# A nanobody on the helical face of RecU

The surface this nanobody covers on RecU, the Holliday junction resolvase of Inquilinus limosus, is formed by two short helices and the neighboring loops and strands. Structures and binding effects here are model predictions, so experiments might show something different.

Target: MFEDHFTLMGKAAHVHRITDTAEVRGLNKTGFTKEQPSDFIVTENGVMYYAEVKSSSNPTSFPLSQIERGQRSAMIKQTAAGGLYFLFIHCLTKNIWFKVPAGVVLNAPKASLPWSSLNEYQWSIACKT

Starting nanobody: QVQLVESGGGLVQAGDSLRLSCAASGRTSSIFFMGWFRQAPGKERERVASIVLNYDYIDYADSVKGRFTISRDNAKRTLYLQMNTLKPEDTAVYYCAARDITGRLYWGQGTQVTVSS

Predicted structure:
């Protein structure tokens, strides 16, 4: 579904799903799986960014505990390199999507992002028929 | 809504030091990334050093690591680049950049650094 949005944009976008390292290597049940920086790499209208997809059924806010340590580290490193990283958040109770820049996530004053604080980042997901 | 003004460039000899400054003005409270970039004639602009402010995460290009130091004076809203042991290959226009929490990128006009051998 998320990927379909960019497919519907045609030539204006390209989306690449980052392959799970465990799937590629066939790692046995012990040790660490390689952490991915995000779920996707997206190029949209000539701009490339990392994209991570999250959802929450919390009625008031998105809990920042859903962001993994490796994903937070990747947001910081991507930012330090001068790059872009967006967190795409699906509010399941309201069925609303948000395209949230890493800066908003990294600089949140509390352990969660109220849905009302994300209104300017509301994003319209497109689906096939 | 953010203006960046670099200063401190000039002509120096190899082995010398320089300190660049970047004064930030306007709506600077939302800035969470600042960095120094440089562009030599005929080359693409490259990142030199950067800081992610709320995390104190600092990163350097390999070519300047150990010689350059990025720092910030929060009270004066100023970013610094201390450049030690300068080499002729450090010759470039040095640009200050800042990114706000919404992803918007701001650039200064640059300051020339020329290192003679």
């Amino acid at each position: 579904m998320f990927e379909d949005h960019f497919t519907l944009m045609g030539k204006a976008a390209h989306v690449h799903r980052i392959t799970d390292t465990a799937e590629v290597r066939g790692l046995n049940k012990t040790g660490f799986t390689k952490e991915q920086p995000s779920d996707f790499i997206v190029t949209e209208n000539g701009v490339m960014y990392y994209a991570e997809v999250k959802s929450s059924s919390n009625p008031t806010s998105f809990p920042l505990s859903q962001i993994e340590r490796g994903q937070r580290s990747a947001m910081i490193k991507q930012t330090a390199a001068g790059g872009l990283y967006f967190l795409f958040i699906h509010c399941l109770t309201k069925n609303i999507w948000f395209k949230v820049p890493a800066g908003v996530v990294l600089n949140a004053p509390k352990a969660s992002l109220p849905w009302s604080s994300l209104n300017e980042y509301q994003w319209s997901i497109a689906c096939k028929t | 809504q953010v203006q960046l003004v670099e200063s401190g460039g000039g002509l120096v000899q190899a082995g010398d030091s320089l300190r660049l400054s970047c004064a930030a003005s306007g709506r600077t409270s939302s800035i969470f990334f600042m960095g120094w970039f440089r562009q030599a004639p005929g080359k693409e602009r490259e990142r030199v050093a950067s800081i992610v402010l709320n995390y104190d995460y600092i990163d350097y290009a390999d070519s300047v690591k150990g010689r350059f130091t990025i720092s910030r004076d929060n009270a004066k809203r100023t970013l610094y680049l201390q450049m030690n042991t300068l080499k002729p290959e450090d010759t470039a226009v040095y640009y200050c950049a800042a990114r706000d929490i919404t992803g918007r990128l701001y650039w200064g006009q640059g300051t020339q650094v020329t290192v003679s051998s």

Numbering is sequential along each chain, without an antibody scheme. Every edit is to the binder, and each mutant is made from and compared with the baseline, the best design so far.

## The CDR3 edge

Problem: What happens when CDR3 takes Ile101Trp and Gly103Ile?

Solution: The calculation disfavors this mutant. In the baseline, binder Ile101 rests on target Gly103 and Asn107, with a backbone hydrogen bond to Val104. The mutant cannot be placed reliably, perhaps because the added bulk crowds that helix.

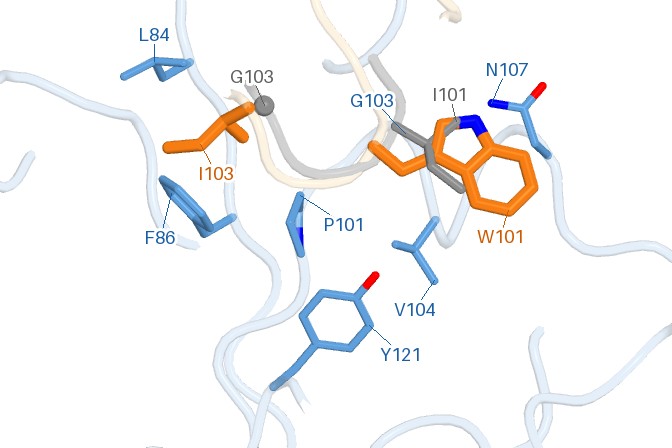
Ile101Trp and Gly103Ile near target Leu84, Gly103 and Asn107, with old side chains gray, new ones orange and target residues blue. The close-ups each come from a single predicted structure, whose polar contacts are dashed; the discussion ignores those that don't recur across predictions.

Problem: What about Gly103Asn, paired with Ile58Thr in CDR2?

Solution: The predicted effect is positive, and both edits enter the baseline. Binder Asn103 lies against target Leu84, which glycine only grazed, while position 58 makes no lasting contact either way. Binder Phe32 gains target Leu106, and binder Ile101 trades its hydrogen bond to target Val104 for packing.

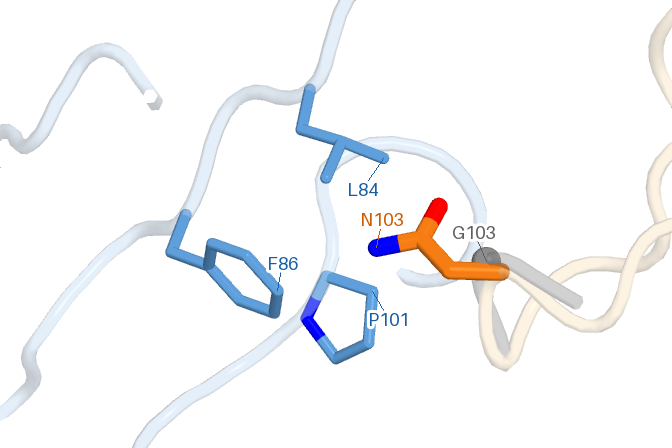
Gly103Asn beside target Leu84, Phe86 and Pro101.

## CDR1 and CDR2 across the helices

Problem: How do Phe32Leu in CDR1 and Tyr55Arg in CDR2 fare?

Solution: This mutant is far less likely to bind, by the model, and has no dependable pose. Binder Phe32 spanned target Thr79, Gly103 and Leu106, while binder Tyr55 covered target Ile76 and Leu106. Arginine's charge may suit that hydrophobic patch poorly, though either edit could be responsible.

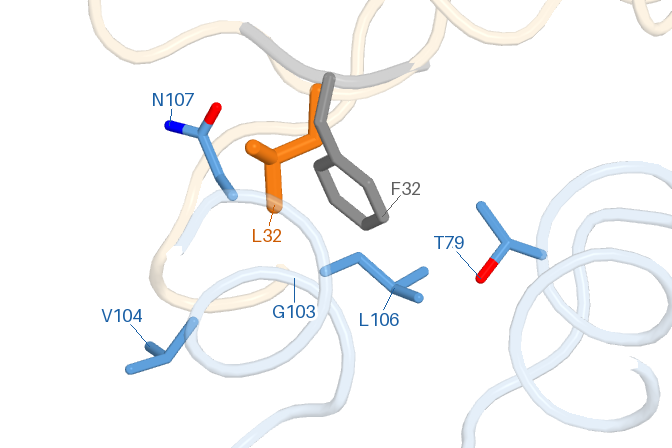
Phe32Leu laid onto the baseline pose, near target Thr79, Gly103 and Leu106.

Problem: What follows from Asn54Arg and Tyr55Gln in CDR2?

Solution: The modelled interaction gets stronger, making this the baseline. Binder Asn54 hydrogen-bonded to target Asn107; the longer arginine lies along that residue and bonds to the backbone of both Asn107 and Ala108. Exposed carbonyls at a helix end plausibly suit a positive donor. Binder Gln55 preserves tyrosine's packing on target Ile76 and Leu106 and its bond to the Leu106 backbone, so these contacts need no ring.

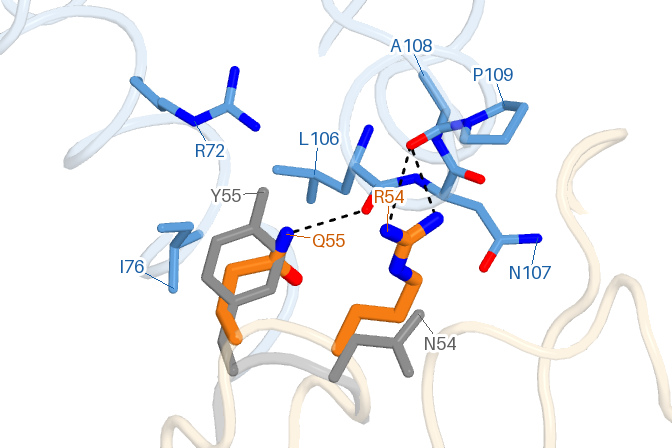
Tyr55Gln and Asn54Arg with target Ile76, Leu106, Asn107 and Ala108.

Problem: Where do Ser29Thr in CDR1 and Arg54Thr leave the design?

Solution: It comes out far behind in the prediction. Binder Thr54 still touches target Asn107 but lacks arginine's hydrogen bonds, probably for want of reach. Binder position 29 also loses its backbone bond to Asn107, and binder Phe32 leaves target Leu106.

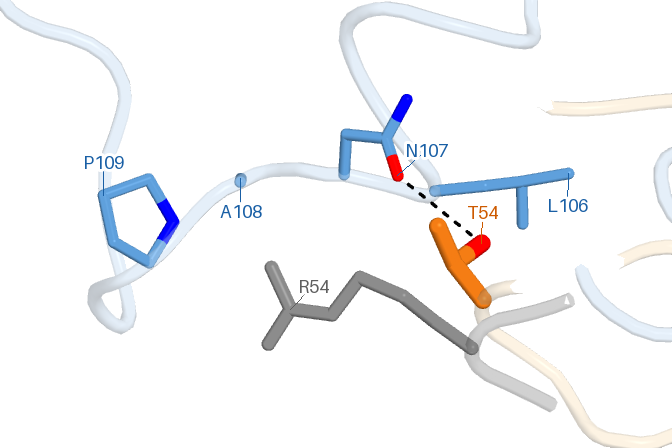
Arg54Thr beside target Asn107 and Ala108.

Problem: Suppose CDR2 takes Arg54Leu and Tyr57Trp, and CDR3 takes Arg99Gly and Asn103Asp?

Solution: The predicted effect is negative, and the binder sits differently. Its Leu54, with no side-chain donor, meets target Pro109. Its Trp57 abandons tyrosine's site on target Ile76, Lys77 and Ala80 for Ile67, Arg72, Val105 and Leu106. Binder positions 99 and 103 lose steady contact.

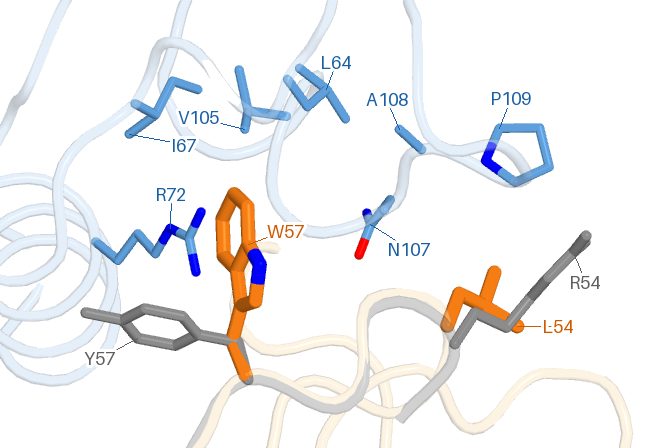
Tyr57Trp and Arg54Leu near target Ile67, Arg72 and Pro109, with the old binder laid onto the new pose.

Problem: What comes of Ser29Pro with Val52Ser, Tyr57Val and Asp59Asn in CDR2?

Solution: The calculation strongly disfavors the mutant and leaves its placement uncertain. Binder Val52 and Tyr57 together covered target Ile76, Lys77, Thr79 and Ala80. Shrinking both may strip away hydrophobic cover, and proline could also distort CDR1.

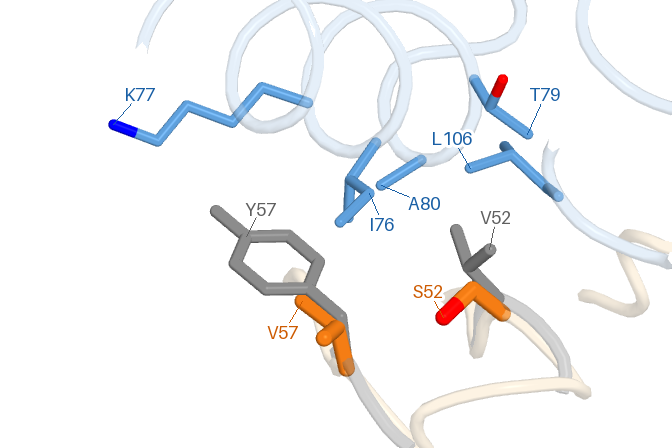
Val52Ser and Tyr57Val laid onto the baseline pose, near target Ile76, Thr79 and Ala80.

## The center and its rim

Problem: How does the design respond to Phe32Asn and Phe33Met in CDR1, plus Arg99His and Ile101Thr in CDR3?

Solution: It is much less likely to bind, by the model, and no trustworthy pose emerges. Binder Phe33 lay on target Thr79 and Ala80, while binder Phe32 and Ile101 shared target Gly103. Polar replacements at 32 and 101 may be costly to bury there.

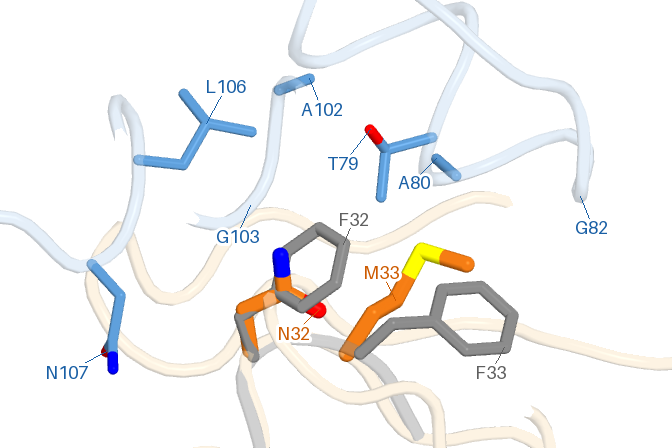
Phe33Met and Phe32Asn laid onto the baseline pose, near target Thr79, Ala80 and Gly103.

Problem: What do Ile101Leu and Asn103Gln do in CDR3?

Solution: The modelled interaction gets much weaker. Binder Leu101 keeps isoleucine's partners, target Gly103, Val104 and Asn107, and binder Gln103 extends from target Leu84 to Phe86 and Pro101. Binder Phe32 loses target Leu106, but the contacts hardly explain so large a drop.

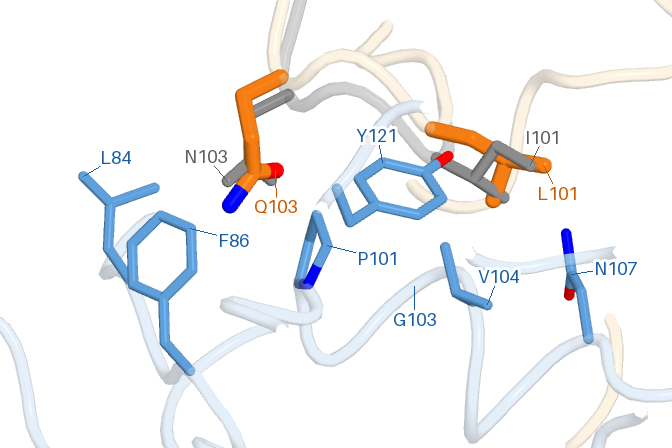
Ile101Leu and Asn103Gln with target Leu84, Phe86, Gly103 and Val104.

Problem: And Ser50Tyr in CDR2 with Arg99Lys?

Solution: This pair comes out behind in the prediction. Binder Tyr50 packs against target Ala80 but gives up serine's hydrogen bond to its backbone. Binder Lys99 bonds to the target Thr79 backbone, where arginine only skimmed the Gly82 loop. Despite other new hydrogen bonds, binder Phe33 and Val52 lose target Thr79 and binder Arg47 loses target Ala81, suggesting a disturbed fit.

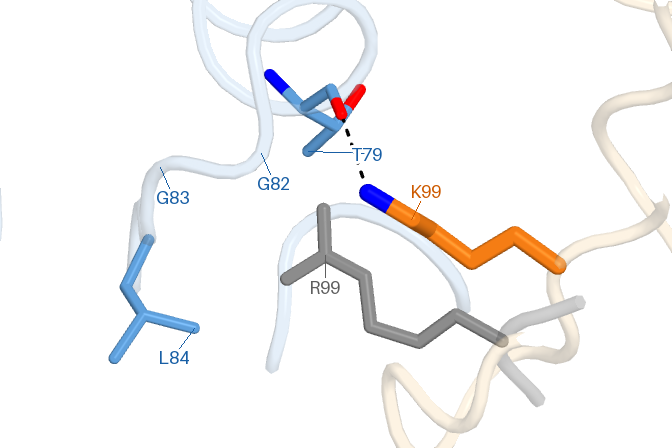
Arg99Lys near target Thr79, Gly82 and Gly83.

Problem: What is the effect of Phe33Tyr with Asp59Asn?

Solution: The prediction is about level, and the baseline stays. Binder Tyr33 covers target Thr79 and Ala80 as phenylalanine did. Binder Asn59 sits more firmly on Ala80, while binder Asn103 loses target Leu84, changes that may cancel.

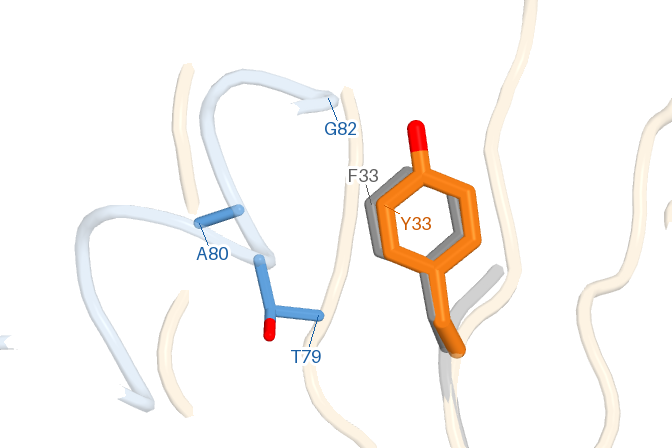
Phe33Tyr beside target Thr79 and Ala80.

## Around the CDR2 tip

Problem: How do Arg54Trp and Gln55Met perform?

Solution: The predicted effect is strongly negative, with the pose left in doubt. The old side chains hydrogen-bonded to the target backbone from Leu106 to Ala108, an edge that more hydrophobic residues probably serve poorly.

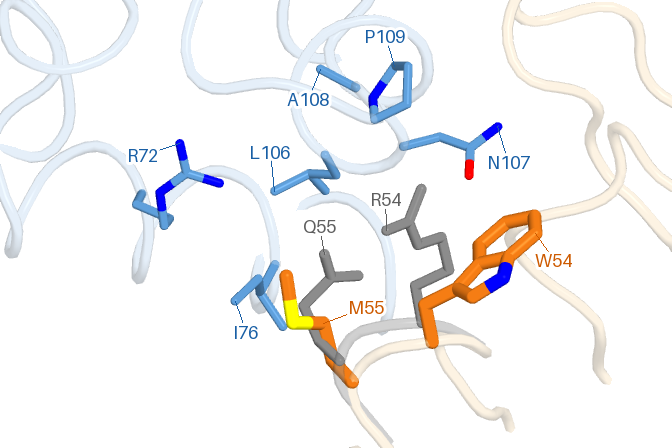
Arg54Trp and Gln55Met near target Leu106, Asn107 and Ala108.

Problem: What about Tyr57Arg, with Thr102His in CDR3?

Solution: The mutant falls far behind in the prediction and finds no convincing pose. Binder Thr102 only brushed target Glu120 and Tyr121, whereas binder Tyr57 lay across target Ile76, Lys77 and Ala80. Arginine there would remove a flat ring and might repel Lys77.

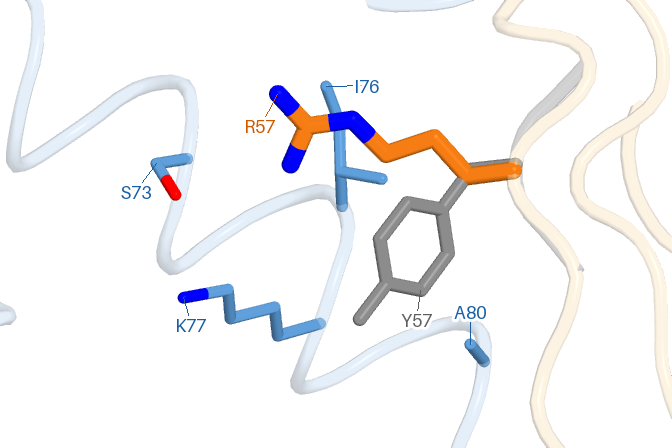
Tyr57Arg laid onto the baseline pose, near target Ile76, Lys77 and Ala80.

Problem: What happens with the acidic pair Ser29Asp and Gln55Glu?

Solution: The calculation disfavors it. Binder Glu55 keeps target Ile76 and forms a salt bridge with Arg72, but loses Leu106; unlike glutamine, its side chain cannot donate to a backbone carbonyl. Binder Asp29 also loses the bond to target Asn107. The salt bridge apparently does not repay these losses.

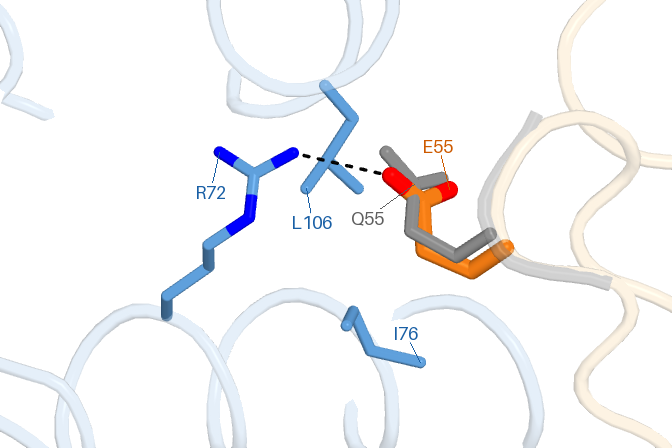
Gln55Glu with target Arg72, Ile76 and Leu106.

Problem: Where do Val52Ala and Arg54Lys lead?

Solution: The modelled interaction gets far weaker, and no reliable pose is found. Alanine offers less surface than valine to target Ile76, Thr79 and Ala80. Lysine keeps the charge but lacks arginine's forked donor group for the target backbone. Either could matter.

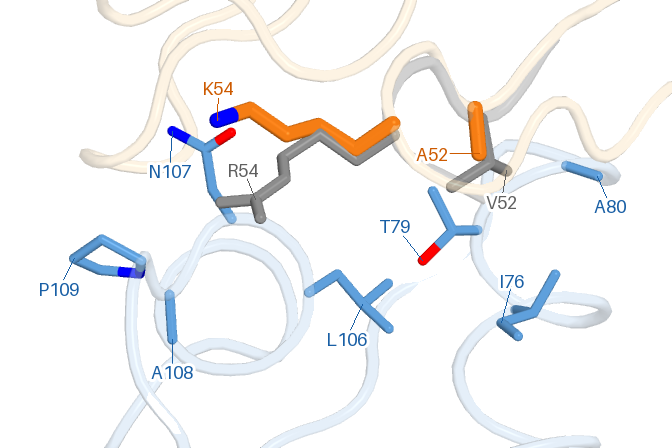
Arg54Lys and Val52Ala laid onto the baseline pose, near target Ile76, Ala80 and Asn107.

## Where CDR1 meets CDR3

Problem: What results from Phe32Val and Ile101Val?

Solution: This mutant is more likely to bind, by the model, and becomes the baseline. Binder Val32 keeps target Gly103 and exchanges Thr79 and Leu106 for Asn107, while binder Val101 retains all of isoleucine's partners. Compact hydrophobic side chains may fit more easily together over this helix.

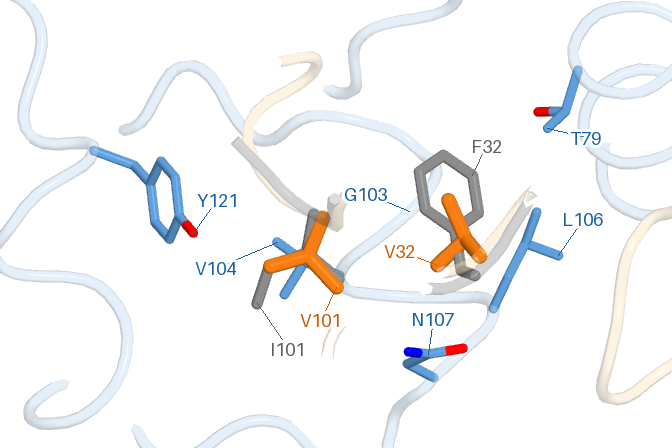
Ile101Val and Phe32Val with target Gly103, Val104 and Asn107.

Problem: How do Phe33Ser, Asp59Leu, Arg99Gln and Thr102Asn fare together?

Solution: The calculation favors them, and all are kept. Binder Leu59 covers target Ala80 and Ala81, a nonpolar spot that aspartate scarcely reached. Binder Asn102 packs on and hydrogen-bonds to target Tyr121, and binder Arg47 gains a bond to the target Ala80 backbone. These gains seem to outweigh the loss of Phe33's packing and Arg99's bonds to the backbone of target Gly82 and Gly83; the replacements only graze target Thr79.

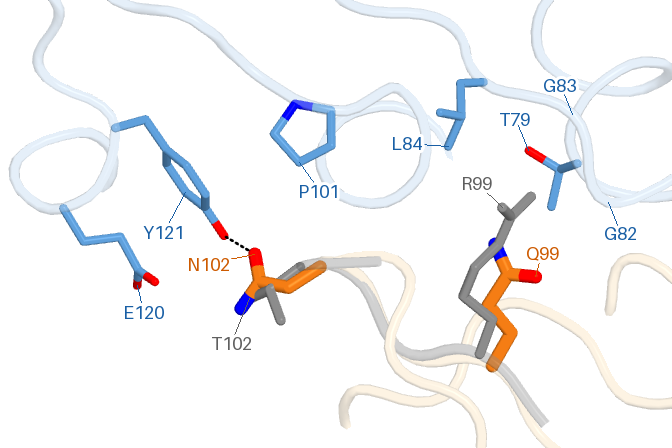
Thr102Asn and Arg99Gln near target Thr79, Gly82 and Tyr121.

## What this surface asks of a binder

That last mutant is the best overall, far ahead of the start in the prediction and with a confidently modelled interface.

Final nanobody: QVQLVESGGGLVQAGDSLRLSCAASGRTSSIVSMGWFRQAPGKERERVASIVLRQDYTLYADSVKGRFTISRDNAKRTLYLQMNTLKPEDTAVYYCAAQDVNNRLYWGQGTQVTVSS

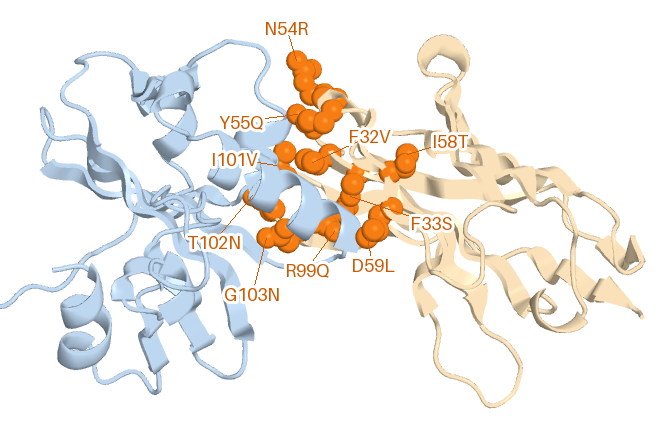
The final complex, with the target pale blue, the binder pale orange and side chains that differ from the start as orange spheres.

Because edits always came in groups, preferences at single positions are inferences. The predictions favor nonpolar cover on the target helix from Ile76 to Ala81, supplied by binder Val52, Tyr57 and Leu59, with Arg47 and Ser50 bonding to the target Ala80 backbone. Over target Gly103 to Asn107, they favor compact valines at binder positions 32 and 101.

Around the end of that second helix, they favor hydrogen bonding: binder Gln55 to the target Leu106 backbone, binder Arg54 to the target Ala108 backbone, and the binder Ser29 backbone to target Asn107. At the rim, binder asparagines at 102 and 103 meet target Tyr121 and Leu84.

The predictions advise against shrinking binder Val52, replacing Arg54 or Tyr57, or putting a charge at 55 or tryptophan at 101. An added contact is no guarantee of a predicted gain, especially when existing packing or backbone bonds are lost.